A glutamine on an exposed strand, able to hydrogen-bond through both backbone and side chain, marked this site on an NADPH-dependent FMN reductase-like domain-containing protein from Bacteroidota. Beside it lay a helix bearing charged and hydrophobic residues.

Target sequence: MKVEYYLTVSGSPHPDSANSRLLAALAALSPVATKSSFPVDHLPLFQPSLDQSPLSPSVIEWRRDWELARAVVISTPAYLDNLPGVLKNALDWLTTPGVAQDKPVLALTFCPHAPRGAHAMESLLWSLQALGTRVVAQLPCYQNEVSFDKNGDIEAGPEREILTEALRLLP

Starting nanobody: QLQLVESGGGLVQAGGSLRLSCTASGSTLYMGWFRQGPGKEREFVAVIRVSDGRTYYVDSVKGRFTISRDNAKNTLYLQMNSLKSEDTAVYYCAAIRLSGNLIRRYWGKGTRVTVSS

Structure prediction before any mutation:
């Protein structure tokens, strides 16, 4: 069955987190249907010895989300000036050859204010490069520059236009 | 490094007109105008998408201001008509550029507009 969606991945997967709210709002801007990924904080801790049959059902679902996605949109905060541990762990589970290879990715950081998140973005890009993904664009975003209306949609303004253009760069 | 150079500011009577210009030293995805009035924070005025010319304006300037772009000259314009004293501000050109795969924001130094009664 052909499924055409963008997979959204939050580095802070709680639905009330800023990054999860941003990704939910991007669904309204996206020209392609979106699907929220399996929550990264529900994955087991990666160990190379566990990357064999039988795999945890959560790892199977996580890898399937990536395999079926037309592209992936990642939004992450910075914890200790780096990736959240749960996000890094989730990326480690994608080391299996072919799972993330050539997958188009839009990489976002969504931190309280500029210039926070620069090292987290750098770390994310290193992991995405090691996974063989195709990072189409990287966009640092800041919570103090994005307004949401009562419905959770991004209010009209320059940041909404920037995010819309970033999504248009995806295949 | 993208450079943005504004011009066209000045002193004008209420009800009058000015045209601001901003020349970009390279390609951009979006160009726009922000302004900062005395004692106020910088606010959005207008933006144009370079690829197709789609525009968006803050409500307070709709019908009075027109943003446009000369693609051949990489020059952004803001035609400001029916100026009011509350339009007094430093106007900043802004642009968004894709450098490699990085979407980056750039700002000009600004041009002053003073609207007198």
């Amino acid at each position: 069955m052909k499924v055409e969606y963008y997979l959204t991945v939050s580095g802070s997967p709680h639905p009330d987190s800023a990054n999860s709210r941003l990704l939910a709002a991007l669904a309204a801007l996206s020209p392609v249907a979106t699907k929220s990924s399996f929550p990264v904080d529900h994955l087991p801790l990666f160990q190379p010895s566990l990357d064999q049959s039988p795999l945890s059902p959560s790892v199977i679902e996580w890898r399937r989300d990536w395999e079926l996605a037309r592209a992936v949109v990642i939004s992450t905060p910075a914890y200790l000036d780096n990736l959240p541990g749960v996000l890094k762990n989730a990326l480690d589970w994608l080391t299996t050859p072919g799972v993330a290879q050539d997958k188009p990715v839009l990489a976002l950081t969504f931190c309280p204010h500029a210039p926070r998140g620069a090292h987290a973005m750098e770390s994310l890009l290193w992991s995405l490069q090691a996974l063989g993904t195709r990072v189409v664009a990287q966009l640092p975003c800041y919570q103090n520059e994005v307004s949401f209306d009562k419905n959770g949609d991004i209010e009209a303004g320059p940041e909404r236009e920037i995010l819309t253009e970033a999504l248009r760069l995806l295949p | 490094q993208l450079q943005l150079v504004e011009s066209g500011g000045g002193l004008v009577q209420a009800g009058g007109s000015l045209r601001l210009s901003c020349t970009a030293s390279g390609s951009t995805l979006y160009m726009g105008w922000f302004r900062q009035g005395p004692g106020k924070e910088r606010e959005f005025v207008a933006v144009i998408r370079v690829s197709d010319g789609r525009t968006y304006y803050v409500d307070s300037v709709k019908g009075r201001f027109t943003i446009s772009r000369d693609n051949a000259k990489n020059t952004l314009y803001l035609q400001m008509n029916s100026l009011k004293s509350e339009d007094t501000a430093v106007y900043y050109c802004a642009a968004i550029r894709l450098s490699g795969n990085l979407i980056r924001r750039y700002w000009g130094k600004g041009t002053r507009v003073t609207v007198s009664s």

All structures, gains, losses and ties described here were computed rather than measured. Numbering is sequential along each chain, not by an antibody scheme, and every residue numbered 135 or higher is the target's.

At the start, the nanobody's third binding loop, CDR3, paired with that glutamine, Gln138, through the backbones of Asn101 and Ile103. Framework residues Phe34 and Phe44 rested on target Pro158, while Tyr30 in CDR1 met the helix.

The first candidate, Ile103Thr + Arg105Ser, came out far behind the starting design in the prediction. In CDR3, Ile103 had nestled against target Ala137, Leu139 and Ala166, while Arg105 had made a salt bridge to Glu159 and a hydrogen bond to the Pro140 backbone. With small polar residues at both positions, the nanobody could not be placed reliably.

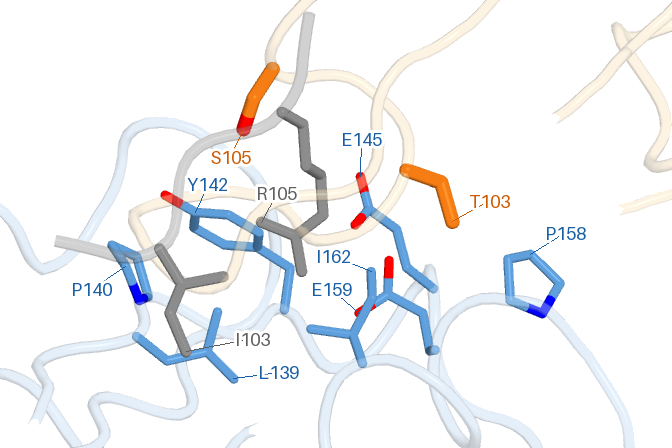
Ile103Thr + Arg105Ser is overlaid on the earlier pose, with old side chains gray, new ones orange and target residues, including Leu139, Pro140 and Glu159, blue. The close-ups each come from a single predicted structure, whose polar contacts are dashed; the description keeps to bonds found in a majority of the models.

Arg54Lys + Ile96Val came out ahead and became the current lead. Position 54 in CDR2 made no lasting contact with either side chain. In CDR3, the smaller valine still touched target Ile162, which Arg105 now reached too, perhaps reflecting a closer fit.

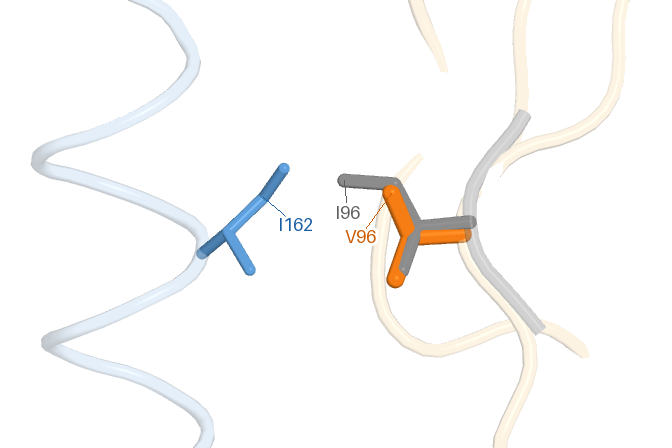
Ile96Val is shown beside target Ile162.

Asn101Gly + Arg105Tyr fell far behind this new lead, with no dependable binding position. Asn101 had hydrogen-bonded to Gln138 and the Val135 backbone. Glycine lacks its amide, and tyrosine lacks the charge that paired with Glu159, so either change could have been responsible.

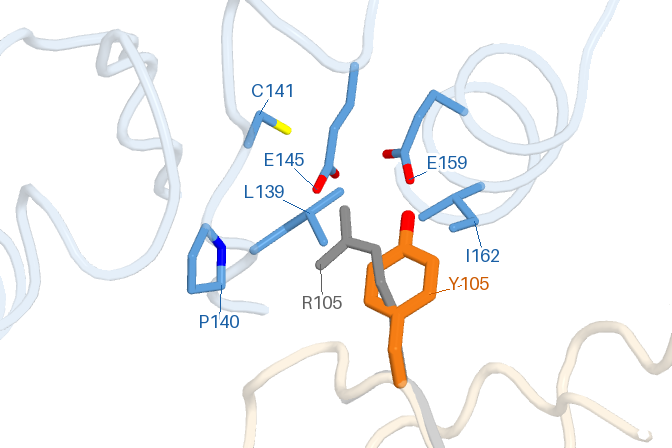
Arg105Tyr is overlaid on the earlier pose near target Pro140 and Glu159.

The prediction also put Ser99Thr + Asn101Gly far behind, its placement uncertain. Since Ser99 had no stable contact, suspicion fell on the glycine, whose flexibility may have loosened CDR3 where it paired with Gln138.

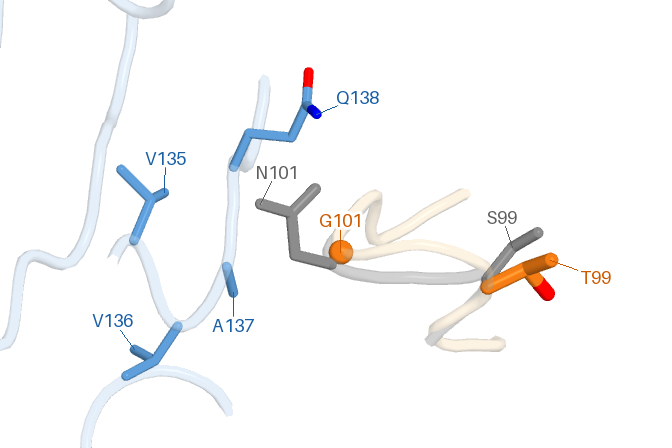
Ser99Thr + Asn101Gly appears beside target Val135 to Gln138.

Tyr30Arg + Arg105Asp came out far behind and yielded no trustworthy complex. In the current lead Tyr30 only grazed Ile162, whereas Arg105 engaged Pro140, Glu159 and Ile162. Aspartate would probably repel Glu159, although the new arginine may also have hurt.

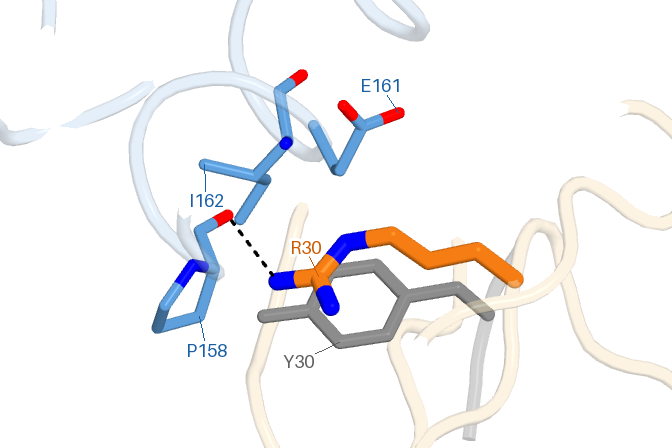
Tyr30Arg is shown with target Pro158, Glu161 and Ile162.

Arg49Lys + Leu102Thr likewise landed far behind. Arg49 in CDR2 had formed a salt bridge with Glu161 and leaned on Glu165, while Leu102 in CDR3 had covered Gln138 and Pro140. Lysine kept the charge and threonine offered less hydrophobic surface, but no reliable structure emerged to show what mattered.

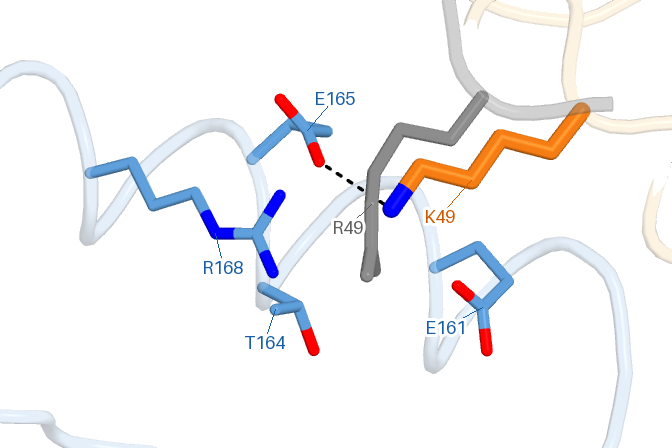
Arg49Lys appears with target Glu161, Glu165 and Arg168.

With Ser51Phe + Arg105Thr, the design came out behind. Phenylalanine in CDR2 merely brushed Arg168, much as serine had. Thr105 kept only a faint touch on Ile162, and losing the bonds to Pro140 and Glu159 was the likelier cost.

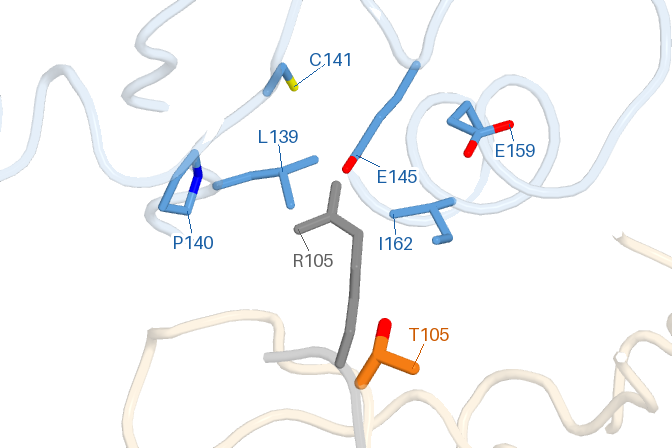
Arg105Thr is shown near target Pro140, Glu159 and Ile162.

Leu98Val + Leu102Phe finished far behind in the prediction, without a settled binding position. Leu98 had reached from CDR3 to target Leu169, and Leu102 to Gln138 and Pro140. Valine may have been too short, or the ring awkward in this setting.

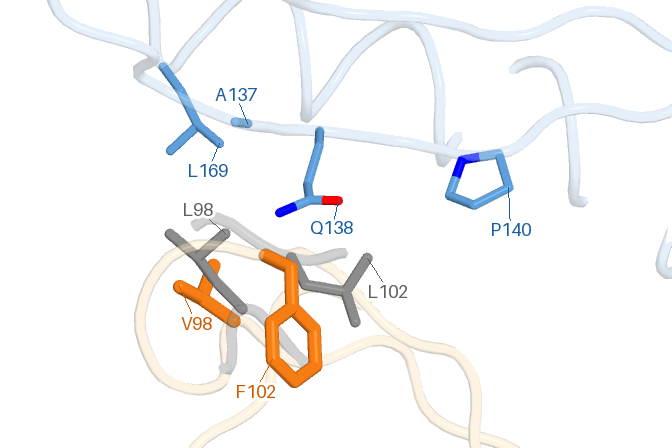
Leu98Val + Leu102Phe is overlaid on the earlier pose near target Gln138, Pro140 and Leu169.

Tyr30Ile + Ser99Thr came out far ahead and was carried forward as the current lead. Where tyrosine had skimmed Ile162, isoleucine sat against Glu161, Ile162 and Glu165, presumably exploiting the glutamates' nonpolar stems. Thr99, like serine, held no steady contact, making position 30 the more plausible source of the gain. Arg49 also settled against Glu161, while Leu102 lost its packing with Pro140, and Arg105 with Ile162.

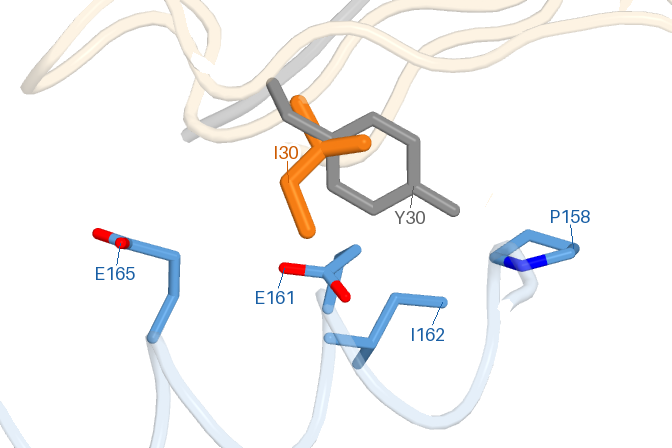
Tyr30Ile appears with target Glu161, Ile162 and Glu165.

Against that lead, Ile30Arg + Ser51Tyr fell far behind. Arginine gained a salt bridge to Glu165 but left Ile162, and tyrosine traded serine's hydrogen bonds with Glu165 and Arg168 for packing against Arg168. Binder Asp52 also lost its salt bridge to Arg168. The new charge pair apparently could not repay these losses.

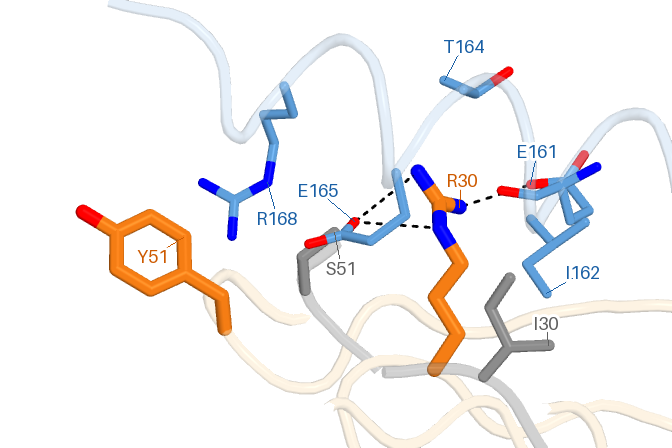
Ile30Arg + Ser51Tyr is shown with target Ile162, Glu165 and Arg168.

The prediction placed Arg49Tyr + Tyr56Asn far behind. Tyr49 hydrogen-bonded to Glu161 but could not reproduce arginine's salt bridges to Glu161 and Glu165. Just beyond CDR2, Asn56 scarcely reached Glu161, on which the ring had rested. Despite some new contacts elsewhere, Ile30 left Ile162 and Phe44 left Pro158, suggesting poorer hydrophobic seating.

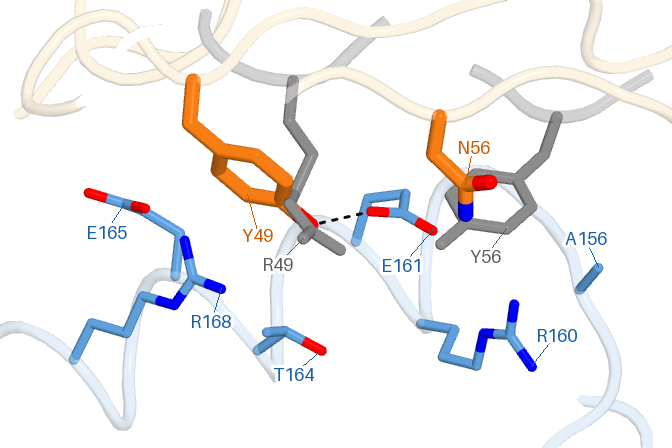
Arg49Tyr + Tyr56Asn appears near target Arg160, Glu161, Glu165 and Arg168.

Ile30Arg + Val96Ile also came out far behind. Arg30 again exchanged Ile162 for a salt bridge with Glu165, this time lying near the like-charged Arg168. The larger Ile96 touched more of the helix, but the nanobody shifted, separating Phe44 from Pro158 and Arg49 from Glu161. Added bulk may have crowded the helix.

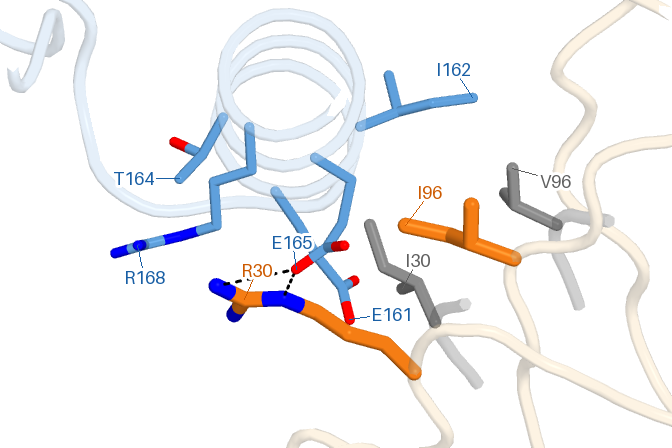
Ile30Arg + Val96Ile is shown with target Glu161, Ile162, Glu165 and Arg168.

Leu29His + Arg105Phe ended far behind the current lead. Histidine in CDR1 gave up only a glancing contact with Glu165. Phenylalanine lay against Ile162 but forfeited the bonds to Pro140 and Glu159, suggesting that packing was no substitute for arginine's polar head.

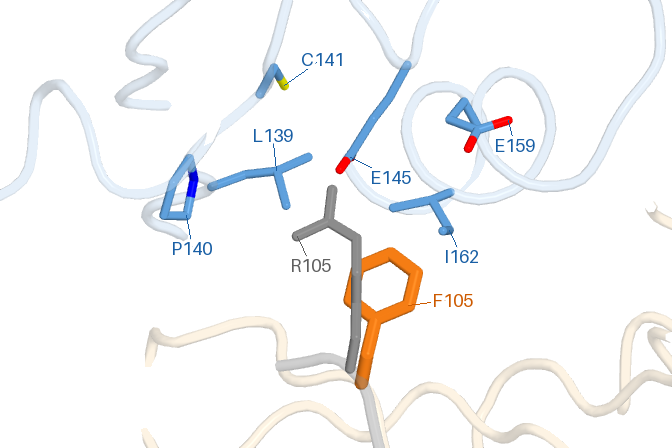
Arg105Phe appears beside target Pro140, Glu159 and Ile162.

Val47Phe + Ile103Val came out behind in the prediction. At the base of CDR2, phenylalanine pressed on Pro158 and Glu161, where valine had hardly reached the latter. Val103 retained the Gln138 backbone bond and the Leu139 contact but lost Ala137 and Ala166, so an underfilled hydrophobic patch may have outweighed the ring's contribution.

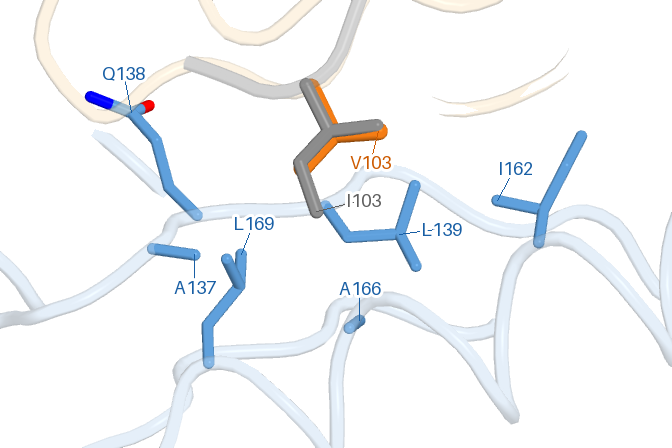
Ile103Val is shown among target Ala137, Gln138, Leu139 and Ala166.

Ser51Glu + Tyr56Lys dropped far behind. Glu51 replaced serine's hydrogen bonds with a salt bridge to Arg168, but sat near Glu165. Lys56 kept tyrosine's contact with Glu161 and added a salt bridge, but approached Arg160. Each new charge thus met a like one, and the existing bridges from Arg49 to Glu161 and Asp52 to Arg168 disappeared, possibly through competition.

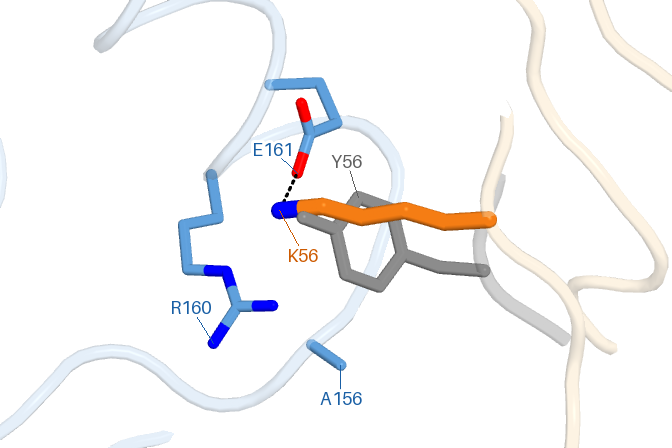
Tyr56Lys appears with target Ala156, Arg160 and Glu161.

Arg49Lys + Leu102Tyr came out about level, leaving the current lead in place. Lysine lay against both Glu161 and Glu165 but bridged only the former. Tyrosine added Pro140 to leucine's Gln138 contact, while Ser51 and Asp52 lost their bonds to Arg168. Neither lysine at 49 nor a ring at 102 therefore seemed inherently unsuitable.

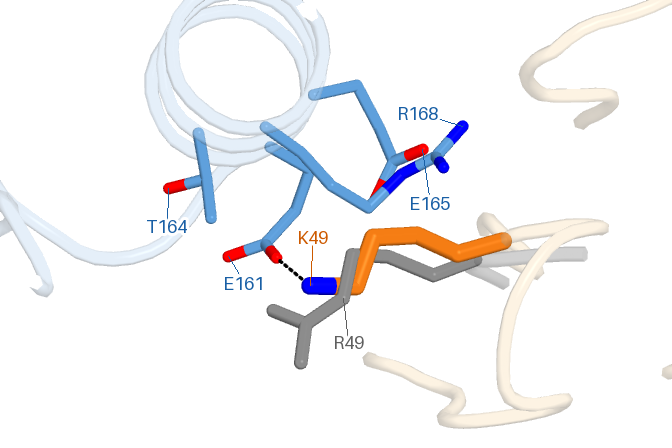
Arg49Lys is shown beside target Glu161, Glu165 and Arg168.

Arg49Val + Leu102Ile roughly tied in the prediction and was not adopted. Valine preserved the packing against Glu161 and Glu165, and isoleucine that against Gln138. Arginine's salt bridges appeared dispensable, perhaps because removing its charge also relieved repulsion from Arg168.

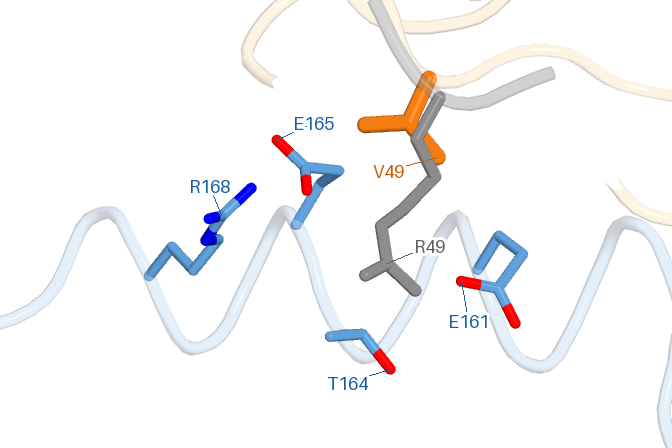
Arg49Val appears with target Glu161, Glu165 and Arg168.

The best design overall carried Tyr30Ile + Arg54Lys + Ile96Val + Ser99Thr. It came out far ahead of the start in the prediction, with a confidently modelled interface.

Final sequence: QLQLVESGGGLVQAGGSLRLSCTASGSTLIMGWFRQGPGKEREFVAVIRVSDGKTYYVDSVKGRFTISRDNAKNTLYLQMNSLKSEDTAVYYCAAVRLTGNLIRRYWGKGTRVTVSS

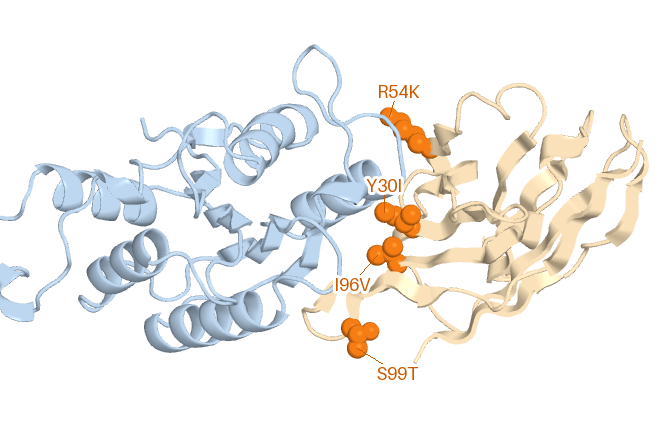
The final complex shows the target in pale blue and the nanobody in pale orange, with side chains that differ from the start as orange spheres.

Because changes came in pairs, the preferences of single positions remained inferences. Along the target's strand, the predictions favored asparagine at binder position 101 for hydrogen bonding, isoleucine at 103 to span Ala137, Leu139 and Ala166, and arginine at 105 to link Pro140 and Glu159. On the helix they favored aliphatic side chains, with Ile30 and Val96 against Ile162 and Leu98 against Leu169, flanked by Phe34 and Phe44 on Pro158 and Tyr56 on Glu161. Small, neutral Ser51 suited the opposite charges of Glu165 and Arg168, with Asp52 pairing with the latter.

Positions 49 and 102 accepted some variety once Ile30 and Thr99 were present. The predictions disfavored candidates that replaced Arg105, shortened Leu98 or Ile103, put glycine at 101 or enlarged Ser51, as well as those that added charge at 30, 51 or 56, even when a new salt bridge formed.